An arginine stood out at one edge of an otherwise largely hydrophobic site on the DoxX protein from Actinomycetes. Beside it lay helices rich in glycine, alanine and leucine, against which a 63-residue minibinder was modelled. All structures and binding effects described here were computed, not measured.

Target sequence: MKLRNLPTRLATGAFILHSGLEKWRGDEATAQALHGMASGTFPVLKGLRPTEFLRTLSVGEIALGAALLSPTVSTGVAGAALTGFSGSLLATYLRTPGLTKPGSVWPTPDGLGISKDVWMLGIGLGLLADALTRSAAEKLPTRS

Starting binder: GLREITKRLYEAQLEETSKALDDVIDSGGDDPEDIFDLIANLPFLGFAAFVYAAVSWADDAAN

Backbone model:
């Protein structure tokens, strides 16, 4: 884990891990709400019961948070996973009726919570960009 | 179990992403909805793959 990525990985990792732990204990109402939103954007999720979806999402968030916090997980892997997670949240946010103001991308009160998580997309892309530029440098073993 | 659920989800999402790509190719990129579907499905496929890999790794470690 590189020092320059420490603040971003610690902050996002801790937040996402906590979020996943909270979702593990989520009730049926939470499961139905989250499943309804996500399956409206990603039809494959309709094959899961709401509680199955919530448990799977919880595990995915715990794994993502752990990966971000773990020094053994490369910045590229962690960045790719965070980008996938945050990109999925953005798609869900944009496609779920009632979360954006009419004719805009800006949130209603109902959309404000999930809209804040979209900023992690920028962080994930930043981690990926850092990993890709370092990977390119490492493929140049001579520097004459 | 969870490994099987995440595997089915990853495989189903891989197929959905392939369909989204085919739709963009078939329309020649002229339908904005086809483009949006592809862009939304790519990150979700990536996350689904990550979750399946992470669950599989944890499952192998636990026997």
């Amino acid at each position: 884990m590189k020092l320059r990525n420490l603040p971003t990985r610690l902050a996002t990792g801790a937040f996402i891990l906590h979020s996943g732990l909270e979702k593990w204990r989520g009730d049926e109402a939470t499961a139905q709400a989250l499943h309804g939103m996500a399956s409206g954007t990603f039809p494959v999720l309709k094959g899961l019961r709401p509680t199955e979806f919530l448990r799977t999402l919880s595990v995915g968030e715990i794994a993502l948070g752990a990966a971000l916090l773990s020094p053994t997980v490369s910045t590229g892997v962690a960045g790719a996973a965070l980008t996938g997670f945050s990109g999925s949240l953005l798609a869900t946010y944009l496609r779920t009726p009632g979360l954006t103001k009419p004719g805009s991308v800006w949130p209603t009160p109902d959309g404000l919570g999930i809209s804040k998580d979209v900023w992690m997309l920028g962080i994930g892309l930043g981690l990926l960009a850092d990993a890709l530029t370092r990977s390119a440098a490492e493929k140049l073993p001579t520097r004459s | 179990g969870l490994r099987e659920i995440t595997k089915r989800l990853y495989e189903a999402q891989l197929e959905e992403t392939s369909k989204a790509l085919d739709d963009v190719i078939d329309s020649g990129g002229d339908d904005p909805e086809d483009i949006f579907d592809l862009i939304a499905n790519l990150p979700f496929l990536g996350f689904a793959a990550f979750v399946y890999a992470a669950v599989s790794w944890a499952d192998d470690a636990a026997n």

That arginine, the target's Arg95, formed salt bridges with Glu33 and Asp37 on the binder's second helix. The same helix laid Phe36, Phe44, Phe47 and Phe50 across the site, while the first helix gathered mostly around target Val44. Each round mutated the best design so far, called the parent.

In round 1, with F36E in place, the binder was predicted to bind worse. Its Phe36 had rested against target Leu94 and Arg95, whereas the glutamate variant could not be placed reliably. An acid beside an arginine can look attractive, but arginine also offers a flat head and a hydrocarbon stem, which a ring probably used better.

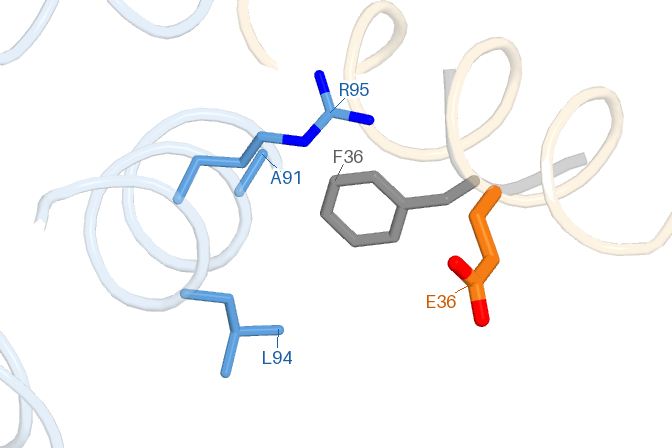
F36E laid onto the parent's pose, with the old side chain gray, the new one orange, and target Ala91, Leu94 and Arg95 blue. The close-ups each come from a single predicted structure, whose polar contacts are dashed; the description keeps to bonds found in a majority of the models.

Round 2 paired E4S with Q13V, a predicted gain for binding. On the binder's first helix, position 4 made no lasting contact either way, and Val13 only grazed target Val44, where glutamine had packed. Elsewhere, binder Phe36 reached target Ala91 and binder Ala40 met target Phe42, although other packing was lost. The contacts did not clearly explain the gain. This variant became the parent.

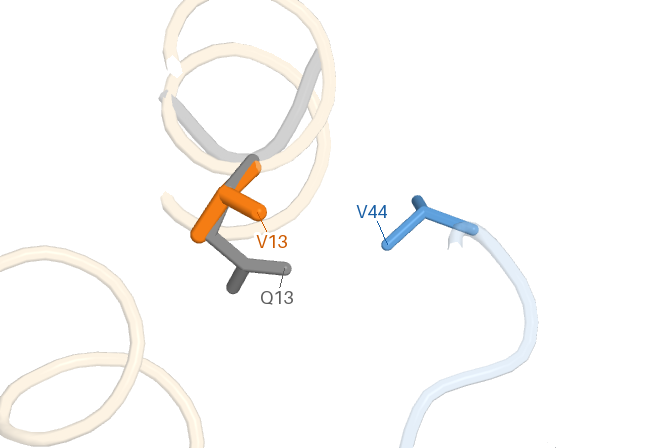
Q13V beside target Val44.

Round 3 introduced A40L and V55I, giving what was expected to be a far poorer binder than the parent. Binder Ala40 had sat against target Phe42, and binder Val55 had brushed target Val59. With both enlarged, no dependable pose emerged. Crowding was a possible cause, though neither mutation was tested alone.

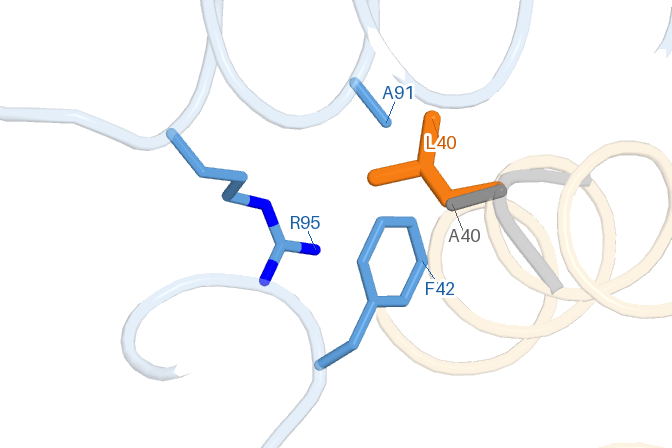
A40L with target Phe42, Ala91 and Arg95.

In round 4, the V13Q, P43G and W57Y variant beat the parent on predicted affinity. Binder Pro43 had packed against target Gly84 and Gly87, while glycine merely skimmed target Gly84 and Ser88. The binder's restored Gln13 hardly touched the target, and position 57 stayed out of contact. Binder Ile5 and Leu9, however, picked up target Leu48 and Val44 respectively. Removing proline may have let the helices settle differently, but the credit could not be divided. All three mutations were carried forward.

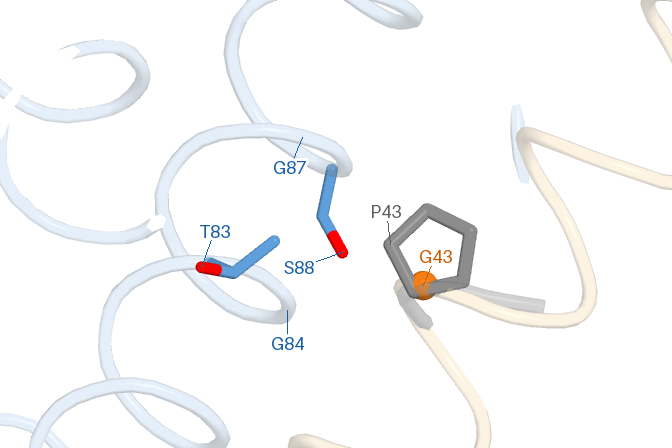
P43G near target Thr83, Gly84, Gly87 and Ser88.

In round 5, the binder carrying F50V showed a large loss of computed affinity. Its Phe50 had spanned target Ala63, Leu64, Ala67 and Ala81, of which valine barely reached Ala81. Small alanines leave room for a bulky partner, and valine was apparently too short to fill it.

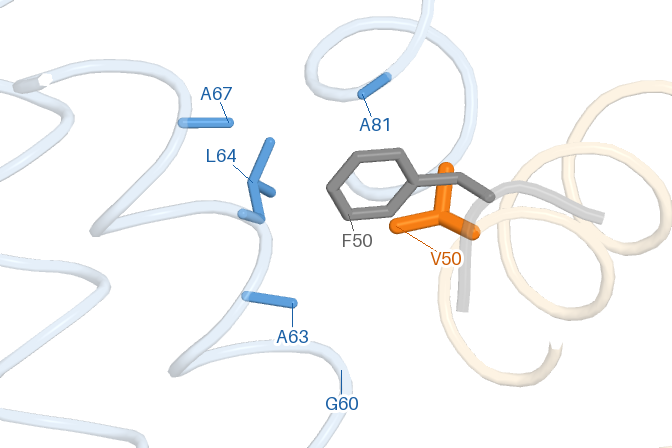
F50V among target Gly60, Ala63, Leu64, Ala67 and Ala81.

With A12S, D37F and F47I in round 6, the binder was predicted to bind far worse. The parent had used Ala12 against target Val44, Asp37 against target Arg95, and Phe47 across target Gly60, Leu64, Gly84 and Phe85. Changing all three regions left no credible pose and no way to assign blame.

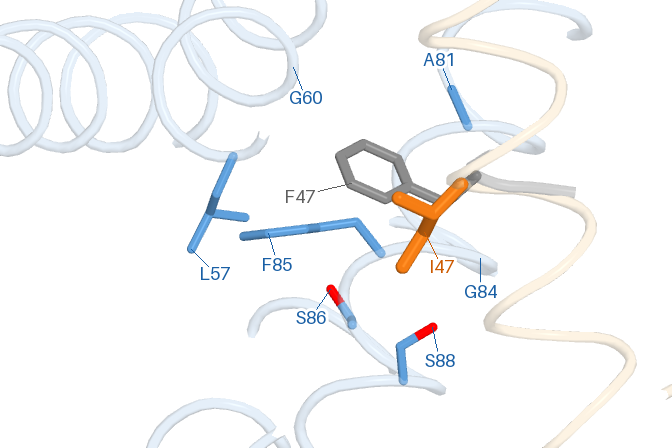
F47I laid onto the parent's pose near target Gly60, Gly84 and Phe85.

Round 7 tested F47Q alone, a large predicted loss for binding. With the ring gone from the binder's second helix, the complex could not be modelled with confidence. Glycines expose flat stretches of helix that an aromatic ring can cover, and a flexible, polar glutamine was presumably a poor match for target Gly60 and Gly84.

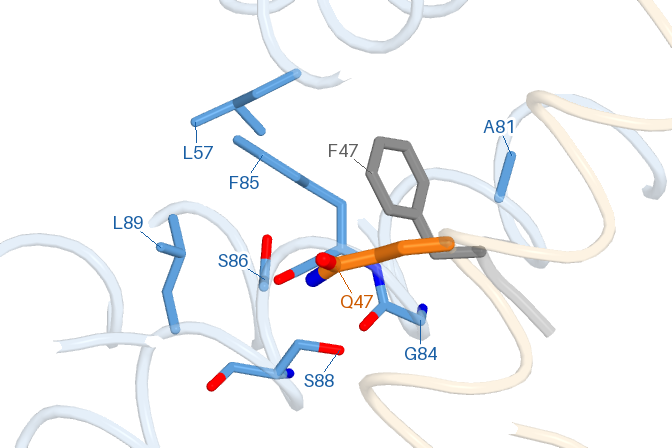
F47Q laid onto the parent's pose near target Gly84, Phe85 and Ser88.

Round 8 put F47L in the binder, making it a poorer predicted binder than the parent. Leucine kept target Phe85 but lost target Gly60, Leu64 and Gly84, and the backbone hydrogen bond from binder Phe44 to target Ser88 disappeared. The penalty was milder than with glutamine, suggesting that hydrophobicity helped but could not replace the ring's reach and shape.

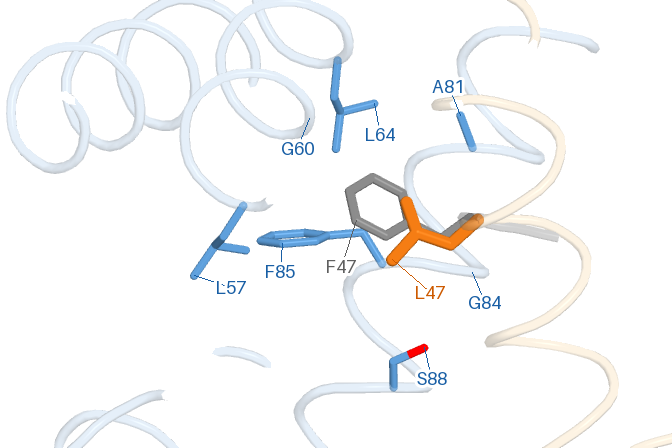
F47L among target Gly60, Leu64, Gly84 and Phe85.

In round 9, the A40F and F50L variant lost heavily to the parent on modelled affinity. No trustworthy pose remained. One mutation added bulk where alanine had met target Phe42, and the other removed bulk from the patch around target Ala63. Both kept the surface hydrophobic, so fit was the likelier problem.

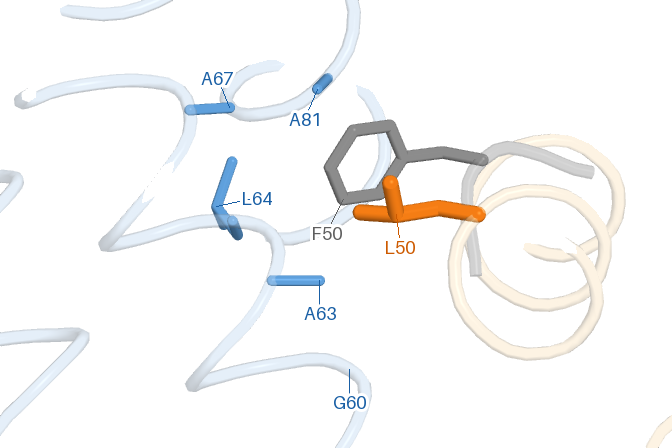
F50L facing target Ala63, Leu64, Ala67 and Ala81.

In round 10, the binder carrying G46V showed a gain in predicted affinity. Its Gly46 had made no steady contact, whereas valine packed against target Ala80 and Gly84 with no contacts lost elsewhere. A compact hydrophobic side chain seemed to fill vacant space opposite two small residues. The variant became the new parent.

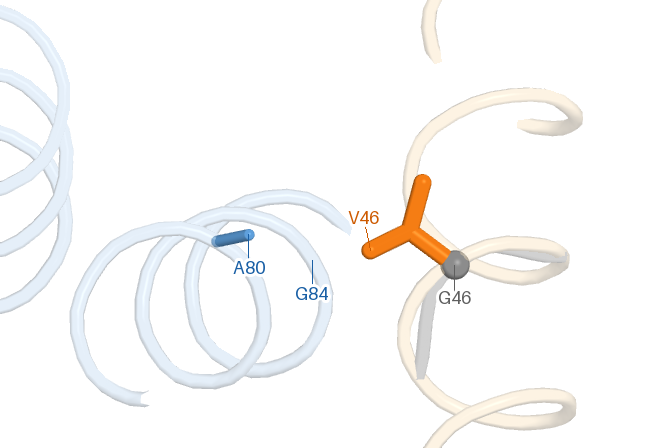
G46V opposite target Ala80 and Gly84.

With F36V in round 11, the binder was expected to bind worse. Its Phe36 had covered target Ala91, Leu94 and Arg95, but valine kept only a glancing contact with the arginine. Since a small hydrophobic residue fell short here, as glutamate had, the position probably needed a broad packing surface.

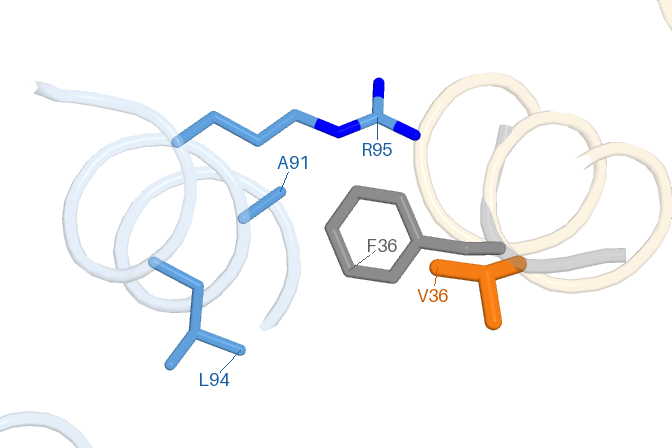
F36V beside target Ala91, Leu94 and Arg95.

Round 12 combined Q13I, F36D and F44I, a large computed loss for binding. Binder position 13 remained marginal, and Asp36 scarcely reached target Arg95. Binder Ile44 retained target Phe42 and Ser88 but lost target Leu45 and the backbone hydrogen bond. The binder's Leu9 and Ala12 also came away from target Val44, so the damage appeared to extend across both helices.

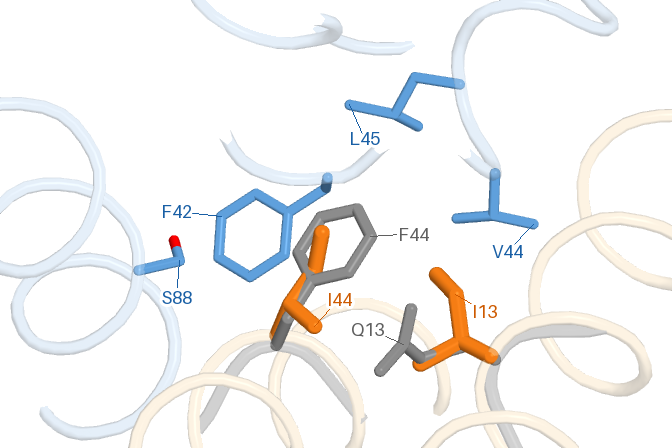
F44I and Q13I with target Phe42, Val44, Leu45 and Ser88.

Round 13 brought A12L and F36E, yielding a weaker predicted binder than the parent. Binder Leu12 packed against target Val44 as alanine had. Binder Glu36 gave up the ring's packing for a faint touch on target Arg95, and the salt bridge from binder Glu33 vanished. Given round 1, the glutamate was the likelier cause.

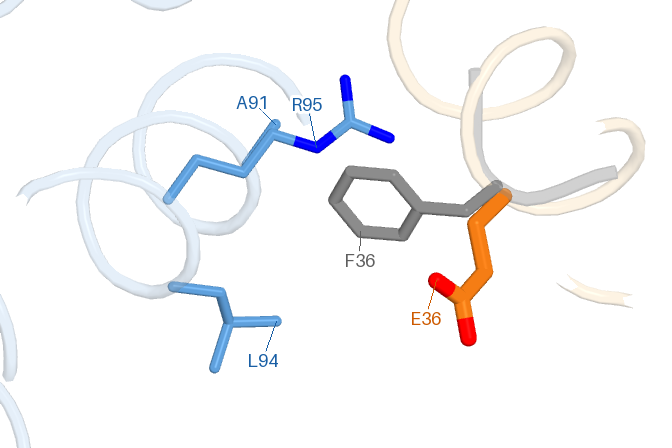
F36E near target Ala91, Leu94 and Arg95.

In round 14, the E33Q variant roughly tied with the parent on predicted affinity. The neutral amide surrendered a salt bridge and only brushed target Arg95. That bridge seemed dispensable, perhaps because binder Asp37 still paired with the same arginine. The parent was kept.

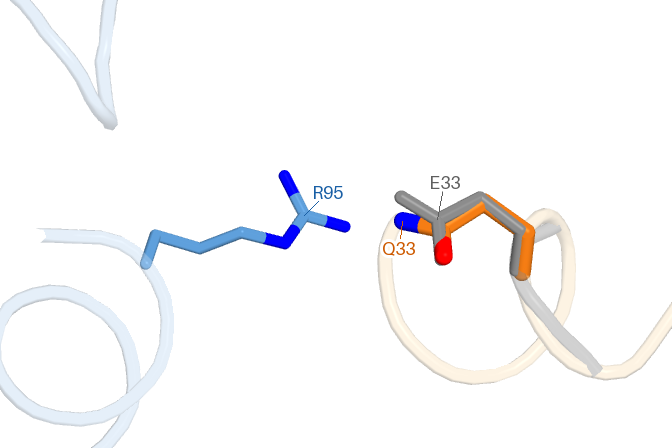
E33Q beside target Arg95.

In round 15, the binder carrying F36Y and F50Y showed a large loss of modelled affinity. Its Tyr36 made no stable contact. Its Tyr50 hydrogen-bonded to the backbone of target Ala63 but lost target Ala67, while binder Val46 left target Ala80. Burying a hydroxyl costs its interactions with water, which the new bond may not have repaid, though either tyrosine could have been responsible.

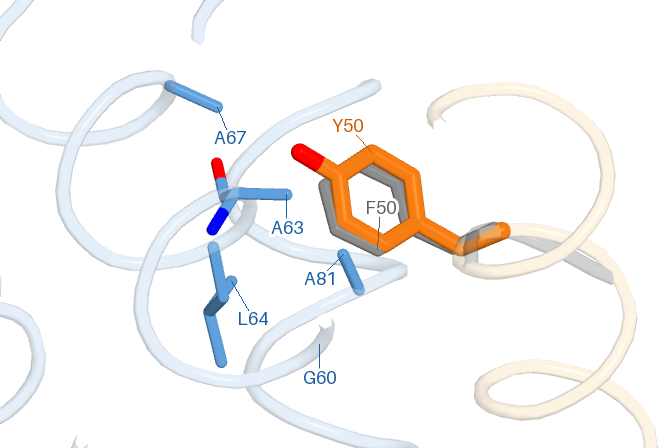
F50Y among target Ala63, Leu64, Ala67 and Ala81.

With L2I, I5R and E33W in round 16, the binder was predicted to bind far worse. Its Ile2 kept target Thr56 but lost target Val59. Its Arg5 retained target Leu48, reached target Glu52 and hydrogen-bonded to target Thr56. Its Trp33 found nothing to replace the salt bridge, and its Ala40 slipped off target Phe42. The added polar contacts apparently could not offset the other changes.

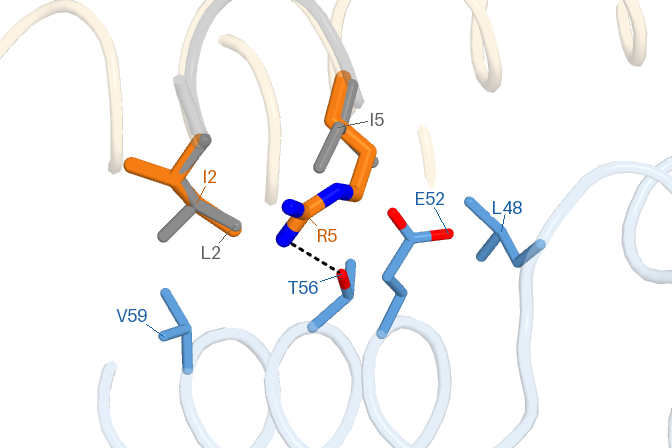
I5R and L2I with target Leu48, Glu52, Thr56 and Val59.

Round 17 joined E16F with F44S, a predicted loss for binding. Binder Phe16 added target Pro43 to the existing contact with target Val44. Binder Ser44 kept target Phe42 and the backbone hydrogen bond, but no longer packed against target Leu45 or Ser88, and binder Leu9 also lost that leucine. As in round 12, replacing the ring coincided with a looser first helix, hinting that it supported neighbouring contacts.

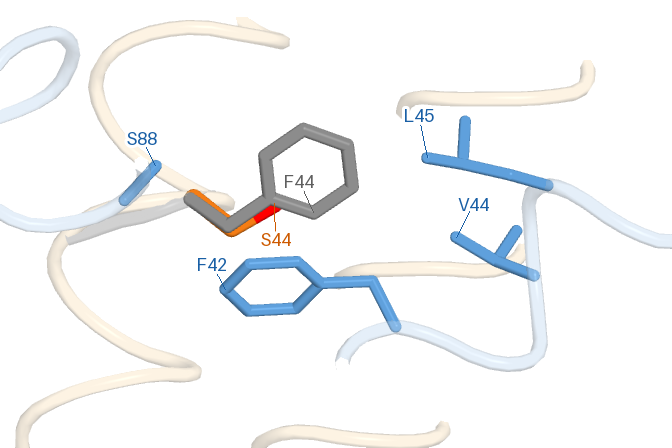
F44S near target Phe42, Val44, Leu45 and Ser88.

In round 18, the F36D and V46P variant fell far behind the parent on computed affinity. It had no reliable pose. Aspartate removed the ring beside target Arg95, while proline replaced the valine facing target Ala80 and Gly84. Proline also lacks the backbone hydrogen that helices use for bonding, so both mutations may have contributed.

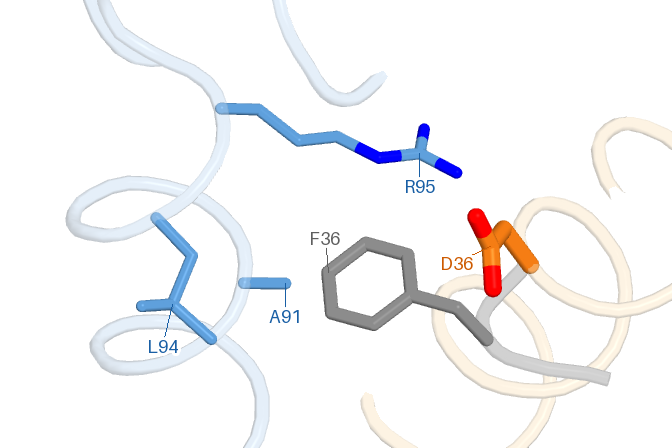
F36D with target Ala91, Leu94 and Arg95.

Round 19 placed A12Q and D37Y in the binder, which was expected to bind far more weakly than the parent. Its Gln12 still met target Val44, but its Leu9 and Glu16 no longer did. Its Tyr37 traded the salt bridge to target Arg95 for light contact with target Thr41 and Pro43. Lost charge pairing and crowding on the first helix were both plausible causes.

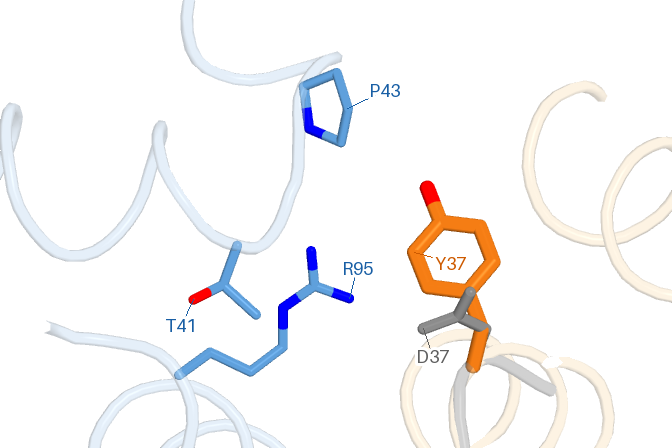
D37Y near target Thr41, Pro43 and Arg95.

The best design overall came from round 10. It carried E4S, P43G, G46V and W57Y, with position 13 back at glutamine, and was predicted to bind far better than the start through a confidently modelled interface.

Final binder: GLRSITKRLYEAQLEETSKALDDVIDSGGDDPEDIFDLIANLGFLVFAAFVYAAVSYADDAAN

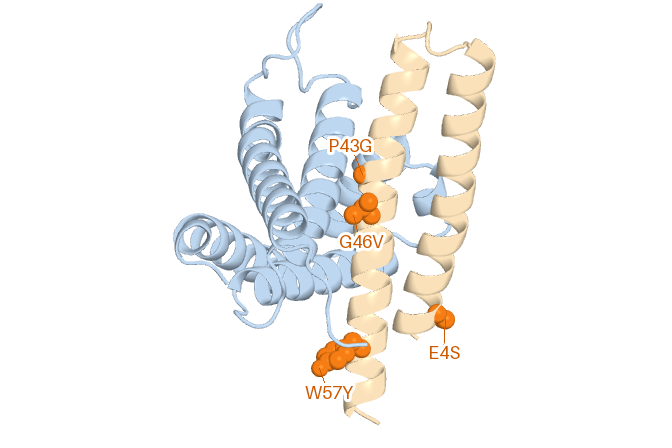
The final complex, with the target pale blue, the binder pale orange, and side chains that differ from the start as orange spheres.

For this target, the predictions favored a row of phenylalanines on the binder's second helix: Phe36 against target Ala91, Leu94 and Arg95, Phe47 over target Gly60, Gly84 and Phe85, and Phe50 in the alanine-rich patch around target Leu64. Single mutations supported each of these, while the case for binder Phe44, against target Phe42, Leu45 and Ser88, rested on combined changes. Between the rings, the models preferred valine at binder position 46 and, less certainly, small residues at 40 and 43.

At the edges, the favored design kept Leu2, Ile5, Leu9 and Ala12 as the hydrophobic face of its first helix and paired its Asp37 with target Arg95, while binder position 33 tolerated a neutral glutamine. The predictions argued against making the rings smaller or more polar, especially trading binder Phe36 for another acid, and suggested caution with bulk at binder position 40 or proline at 46.